Fitting an antibody Fv to a MoaD/ThiS family protein

The site on this MoaD/ThiS family protein, from the TACK group, posed a mixed chemical problem. A helix rich in acidic side chains ran beside a stretch of mostly hydrophobic strand and loop. A binder had to cover the greasy surface without leaving the neighboring carboxylates short of water or polar partners. All structures and changes in binding described here came from computation, and none was measured.

Target sequence: MGISVKLIGALRHISGKKDIEVPFIKSITVKDLIYEISEQAPQLKKTFCNQELNEPRSNALILVNGVEISALKGYETLLNNGDEVVFIPVVHGG

Starting Fv: VH: EVQLVESGGGLMRPGGSLKLSCAASGFTLSTAFMSWVRQTPEKRLEWVAYILGTRGETYYADTEKGRFTISRDNAKNTLYLQLSSLKIEDTAMYYCVRFSLVEPMFFYWGQGTSVTVSS VL: DIKMTQSPSSMYASLGERVTFTCKASQDISDFLSWFQQRPGKSPKTLIYRADKLEDGVPSRFSGSGSGQDYSLTISSLEYEDMGVYFCLQYNELPLTFGGGTKLELK

This is the structural model for those sequences.
Amino acid sequence: MGISVKLIGALRHISGKKDIEVPFIKSITVKDLIYEISEQAPQLKKTFCNQELNEPRSNALILVNGVEISALKGYETLLNNGDEVVFIPVVHGG
Amino acid sequence: EVQLVESGGGLMRPGGSLKLSCAASGFTLSTAFMSWVRQTPEKRLEWVAYILGTRGETYYADTEKGRFTISRDNAKNTLYLQLSSLKIEDTAMYYCVRFSLVEPMFFYWGQGTSVTVSS
Amino acid sequence: DIKMTQSPSSMYASLGERVTFTCKASQDISDFLSWFQQRPGKSPKTLIYRADKLEDGVPSRFSGSGSGQDYSLTISSLEYEDMGVYFCLQYNELPLTFGGGTKLELK
């Protein structure tokens, strides 16, 4: 089963990744997932992470099972087996 | 590029202690999912220990419970495995493994460091 | 713990031959299975991830198949460089568990 990850629109194009399946080894947070994706798609590091402080910094909306993470525990939101995580680009200045 | 270089192996007597190191480069260790895996003289691969992501939670194989400690020094980007109460059965090549959760590249293996336990 | 049973334990085969190794999990692992090749004197190297997906740079003569509990690795036409030991690994849950390996030797 695992965790299903979707990158939407420009994020899919930038990363070159379609739908991503992540094994559910143990409970991981949204933060953990961001770092894993960023390490595998370096073009996304600028979008998702403050690398100097090693902290997440996202220019995308993040939904866990359709719920935006600000309504959950933010980057510390725990992910479970079968969860769907969707990254949606934020339009700047527009 | 990802590189993992293990060191600290050697010849030990039963009951001894040894600290293995794994110098990591090409990725941030403090947020990584890392593992130690060993290969016995019979060529069997055995998972030893795992350290998870940003929270640094640790997990150990039952056969190693209480004798080994996985840790990391984020400032040095170095992973460690502290081996204690060594047994002859702990004789193996010890590999540091970057366990990538995101496809397509799931596993990066180091070259290994050899531990021999004999009387 | 998920037990991984790998067969055969060893095999002799000729160049150009089609060979297949099997790996059986003691429970459903949802295709979170990798195959590794270890050439003599070298560290293991990933061939297949997620049961049937070929790692970049791995020759197309390698393929993986299976689902649930039963998985296979096939080499369509054996080449000299394919000599070594092949391992499966389940990464569906901790503890991570490996099959016992299949040693492939050329006739």

HC and LC mark the antibody's heavy and light chains, and residues without either label belong to the target. Numbering runs sequentially along each chain and follows no antibody scheme. Each step was made on the working design, the best one up to that point, and compared with it.

Step 1 was LC L94->I in CDR-L3, where the leucine lay against I25 and K26 of a target loop. The variant ranked lower and was dropped. It could not be placed on the target with confidence, so its contacts were unknown. Isoleucine branches closer to the backbone than leucine does, which may have suited this spot less well.

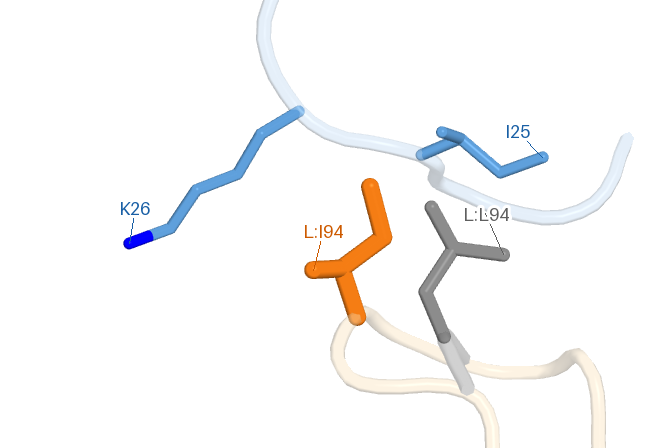
LC L94->I near I25 and K26, with the old side chain in gray, the new one in orange and target residues in blue. In every panel, a dashed line is a polar contact in that particular model; the description keeps to bonds found in a majority of the models.

Step 2 combined HC T54->H in CDR-H2 with LC N92->Y in CDR-L3. The threonine rested on K31 and Y35 and hydrogen bonded to D32 through both side chain and backbone, while the asparagine only grazed F24. The pair was computed to be favorable, and both edits entered the working design. The histidine kept the threonine's contacts, added packing on T29 and reached E76 with a hydrogen bond. The tyrosine merely brushed M1, F24 and I25. That made the histidine the likelier contributor, though this step could not separate the two.

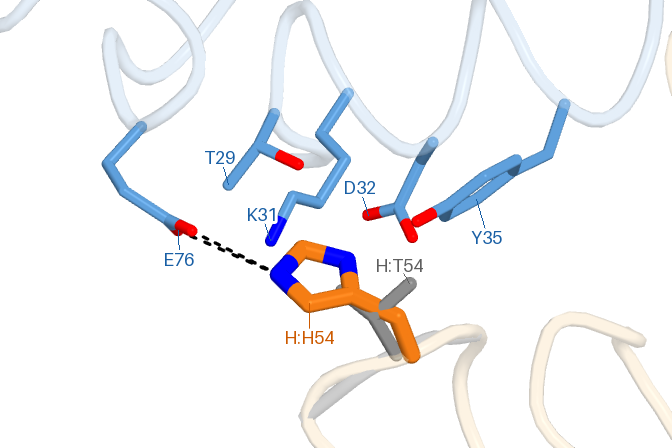
HC T54->H with T29, K31, D32, Y35 and E76.

In step 3, HC R98->K changed a CDR-H3 arginine that formed a salt bridge with E36 on the helix. Predicted affinity increased, and the lysine was kept. It paired with E39 instead. Elsewhere, HC E57 gained a hydrogen bond to S27, while HC Y59 and LC L94 lost their packing on K26. A positive charge still faced the acidic helix, but trading one salt bridge for another did not clearly explain the gain.

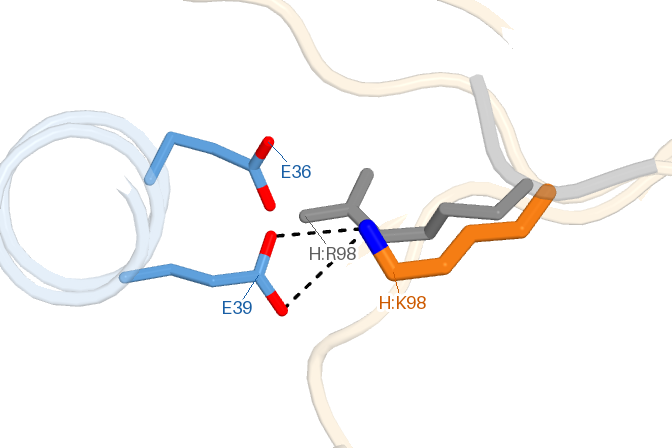
HC R98->K with E36 and E39.

Step 4 paired HC F33->R in CDR-H1 with LC S30->T in CDR-L1. The phenylalanine covered I25, I28, D32 and E36, and the serine hydrogen bonded to the backbone of M1. The predicted effect was negative, so neither edit stayed. The threonine preserved the bond to M1. The arginine made a salt bridge with E36 but gave up the ring's other contacts, and HC L101 came away from I28. The new charge pair probably did not make up for the lost hydrophobic cover, although the LC edit could have played a part.

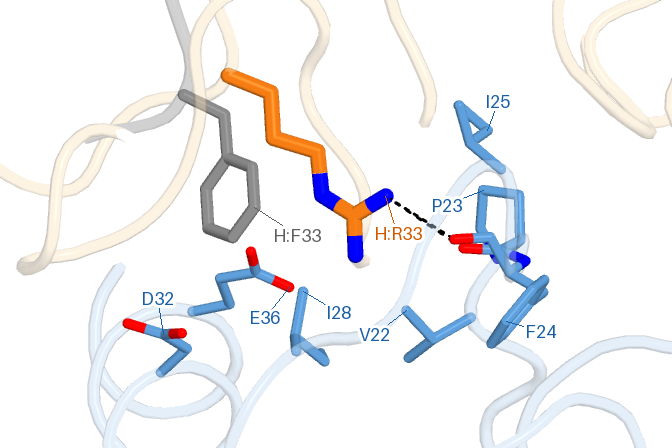
HC F33->R with nearby target residues, including I25, I28, D32 and E36.

Step 5 tried HC V102->Y in CDR-H3. The valine sat among I20, E36, I37 and Q40, between strand and helix, and its backbone hydrogen bonded to Q40. This variant ranked far lower and was discarded. No reliable model of the complex emerged, but a plausible reading was that a space suited to valine could not comfortably take a phenol ring.

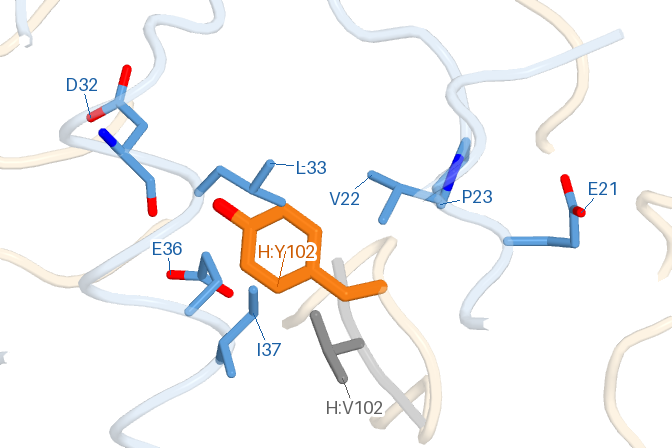
HC V102->Y laid onto the earlier design's pose, with target residues including V22, L33, E36 and I37.

Step 6, LC F32->L, altered the CDR-L1 ring that lay across E21, V22 and P23. Predicted affinity decreased sharply, and the phenylalanine was retained. Leucine reached only P23, and the hydrogen bonds from HC E57 to S27 and from LC Y92 to N81 disappeared, though some packing on K26 and P23 was gained elsewhere. Hydrophobicity alone seemed insufficient here, and this stretch probably needed the breadth of a flat ring.

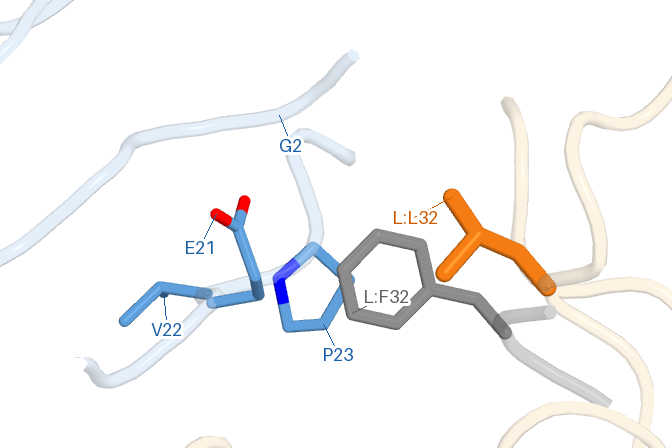
LC F32->L with G2, E21, V22 and P23.

In step 7, HC S100->Y replaced a CDR-H3 serine that hydrogen bonded to Q40. The predicted effect was positive, and the tyrosine joined the working design. It gave up that bond and packed against E39 and Q40. HC K98 moved its salt bridge from E39 to E36, HC F106 met P23, and LC Y92 formed a backbone-to-backbone hydrogen bond with I25, while HC E57 lost its bond to S27. Glutamate and glutamine have methylene groups on which a ring can rest, so the gain may have come from covering these, helped by the adjustments around it.

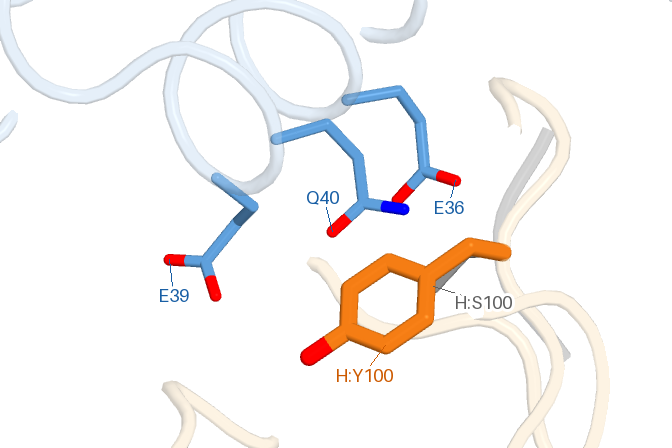
HC S100->Y with E36, E39 and Q40.

Step 8 applied HC V102->Y to this updated design, in which the valine still touched I20, E36, I37 and Q40. The edit was computed to be strongly unfavorable and was left out. Again the binding arrangement was too uncertain to read. The new ring at HC Y100 had apparently done nothing to make room for another two positions along.

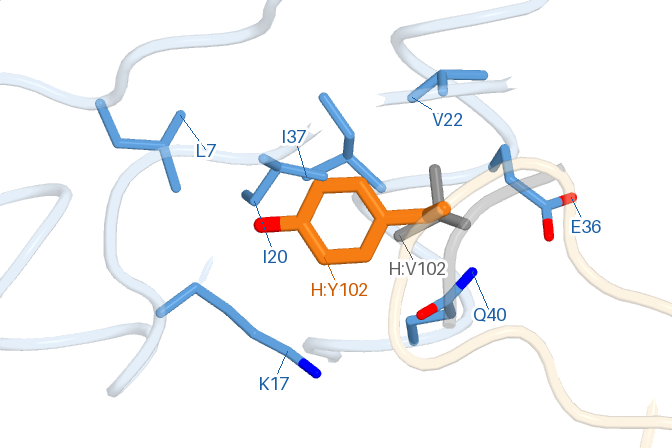
HC V102->Y with target residues including I20, E36, I37 and Q40.

Step 9 made two CDR-H3 edits, HC L101->Y and HC M105->A. The leucine nestled against V22, I25, I28 and E36, with a backbone hydrogen bond to E36, whereas the methionine scarcely reached Q40. The combination ranked much lower and was rejected. The tyrosine kept the packing partners and added P23 but lost the backbone bond, and the alanine made no lasting contact. HC F33 also came off E36, HC F106 left P23, and LC Y92 lost its bond to I25. The larger ring may have pushed the loop out of position, or the methionine may have been supporting it.

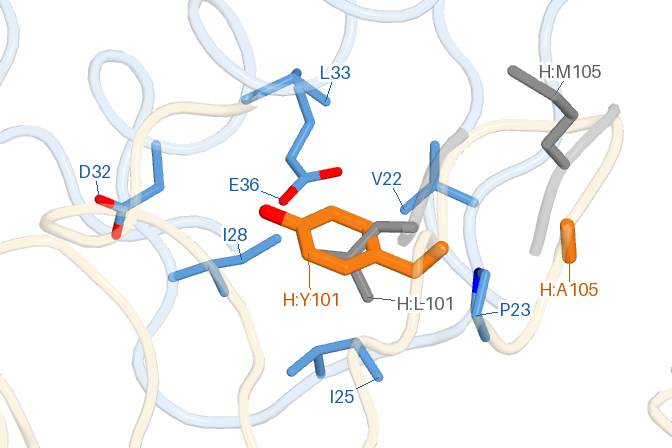
HC L101->Y and HC M105->A with target residues including V22, P23, I25, I28 and E36.

Step 10 was HC G53->R, at a CDR-H2 glycine in only marginal contact with D32. Predicted affinity decreased steeply, so the glycine stayed. The models gave no dependable placement for the variant. Despite the acids nearby, there may have been no room for a long side chain, or the loop may have needed a backbone shape that glycine adopts most easily.

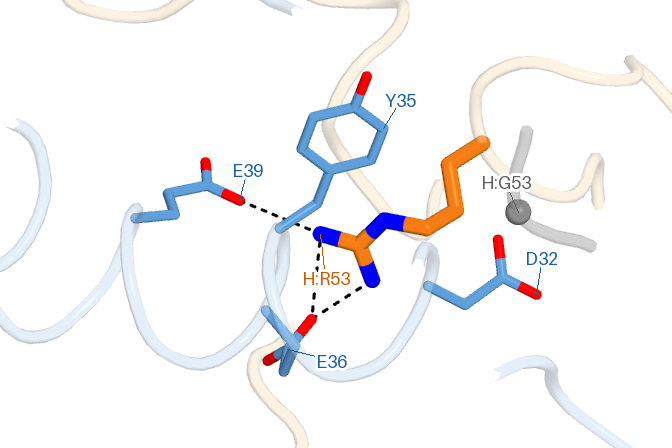
HC G53->R with D32, Y35, E36 and E39.

Step 11 joined HC V102->Y with LC E93->L in CDR-L3. The valine occupied its usual place by I20, E36, I37 and Q40, and the glutamate just skimmed I25. The predicted effect was strongly negative, and both edits were set aside. With no trustworthy complex to inspect, suspicion fell on the tyrosine, which had behaved the same way alone.

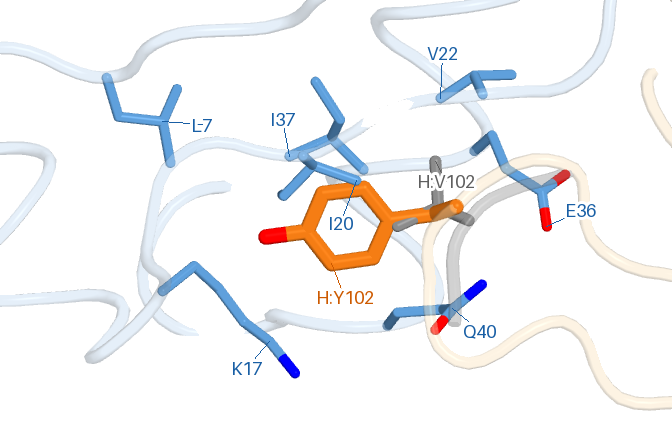
HC V102->Y with surrounding target residues, including I20, V22, E36, I37 and Q40.

Step 12 tested LC E93->L by itself, replacing the glutamate that lightly touched I25. Predicted affinity was essentially unchanged, and the working design kept its glutamate. The leucine did pack on F24, but that contact brought no evident benefit, perhaps because it lay at the rim of the interface. This also pointed to the tyrosine as the cause of the drop in step 11.

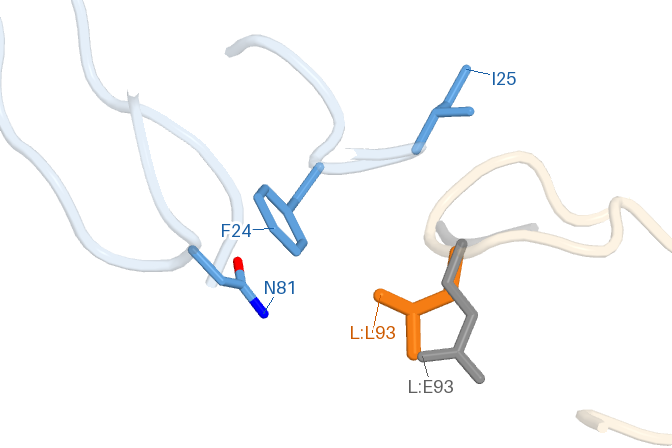
LC E93->L with F24, I25 and N81.

Step 13 made two CDR-H1 edits, HC F27->H and HC F33->N. The first phenylalanine hardly touched E39, while the second packed on I28, D32 and E36. Together they were computed to be very unfavorable and were not adopted. The histidine remained peripheral, and the asparagine offered only a hydrogen bond to E36. Some packing appeared elsewhere, but HC K98 lost its salt bridge, HC H54 left Y35 and HC L101 left V22. As in step 4, a polar contact seemed a poor substitute for the HC F33 ring, though HC F27 may also have mattered to the loop's structure.

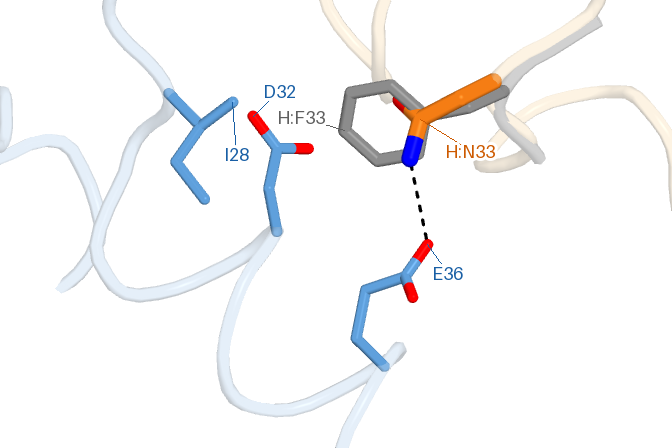
HC F33->N with I28, D32 and E36.

Step 14, HC H54->T, restored the original residue in place of the histidine that touched T29, K31 and Y35 and hydrogen bonded to D32 and E76. The reversion ranked lower, and the histidine remained. Threonine held on to K31, Y35 and D32 but reached neither T29 nor E76. Because LC Y92 was present in both designs, this isolated a benefit of the histidine, probably its ability to span both acids.

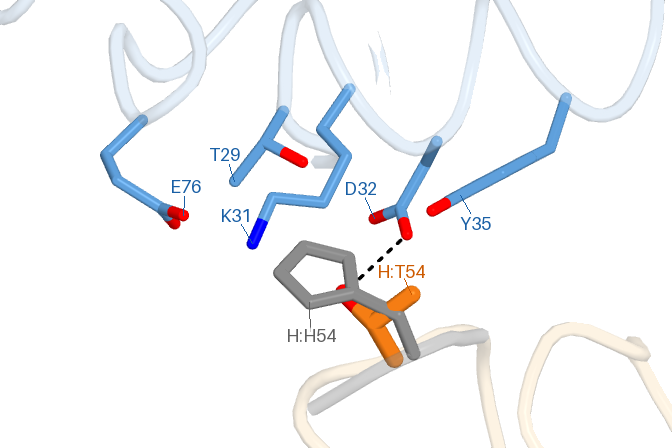
HC H54->T with T29, K31, D32, Y35 and E76.

Step 15 was HC R55->Y in CDR-H2, where the arginine hydrogen bonded to the backbone of S27 and leaned on T29. A large decrease in predicted affinity followed, and the edit was dropped. The tyrosine lost both contacts and bonded to E76, while HC H54 lost its own bond to that residue. It seemed to have displaced its neighbor from a useful partner, besides removing a positive charge from an acidic area.

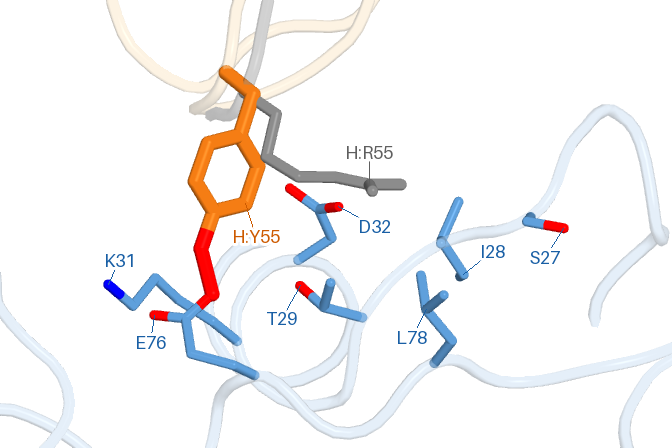
HC R55->Y with target residues including S27, T29, D32 and E76.

Step 16 combined HC V102->Y with LC E55->Q in CDR-L2. The valine had its packing on I20, E36, I37 and Q40 and its backbone bond to Q40, and the glutamate had no consistent target contact. This variant ranked far lower and was not kept. Here the complex could be modelled, and the tyrosine touched the valine's partners plus K17 but lacked the backbone bond. The glutamine stayed clear of the target. LC Y92 and LC L94 both lost their backbone bonds to I25, which suggested that fitting the ring in had shifted the Fv.

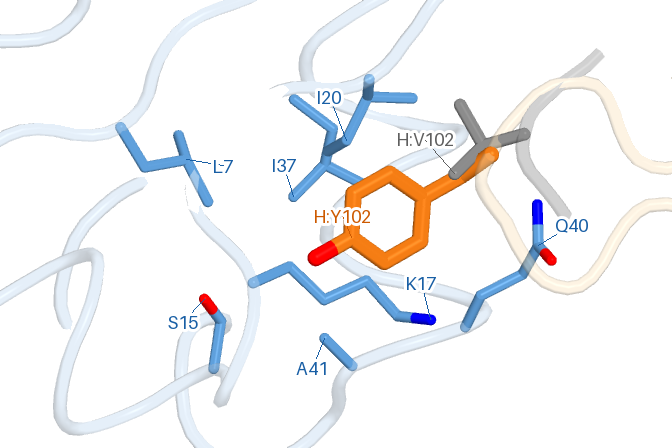
HC V102->Y with target residues including K17, I20, I37 and Q40.

The best design overall was the one from step 7, carrying HC T54->H, HC R98->K, HC S100->Y and LC N92->Y. It ranked far higher than the starting Fv, and its predicted interface was of moderate confidence.

Final Fv: VH: EVQLVESGGGLMRPGGSLKLSCAASGFTLSTAFMSWVRQTPEKRLEWVAYILGHRGETYYADTEKGRFTISRDNAKNTLYLQLSSLKIEDTAMYYCVKFYLVEPMFFYWGQGTSVTVSS VL: DIKMTQSPSSMYASLGERVTFTCKASQDISDFLSWFQQRPGKSPKTLIYRADKLEDGVPSRFSGSGSGQDYSLTISSLEYEDMGVYFCLQYYELPLTFGGGTKLELK

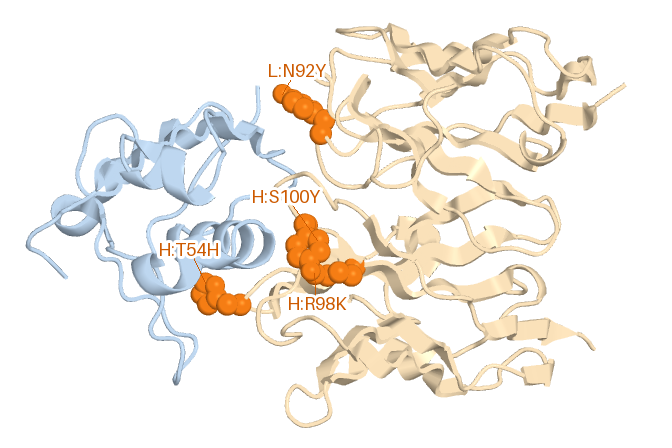
The whole final complex, with the target in pale blue, the binder in pale orange and the side chains that differ from the start as orange spheres.

Along the acidic helix and its surroundings, the predictions favored side chains with suitable reach: histidine at HC 54 for D32 and E76, lysine at HC 98 near E36 and E39, and tyrosine at HC 100 lying over E39 and Q40. They also favored keeping HC R55 against S27 and T29, with glycine at HC 53.

On the more hydrophobic surface, they favored the existing shapes: a ring at LC F32 over V22 and P23, a compact HC V102 between I20 and I37, and LC L94 against I25 and K26. The same appeared true of HC F33 and HC L101 around I28, although those were only changed alongside other edits. The changes to avoid, by these predictions, were adding bulk at HC 53 or HC 102, trading ring packing for a lone polar contact, and gaining side-chain contacts at the expense of backbone hydrogen bonds to I25, S27, E36 or Q40.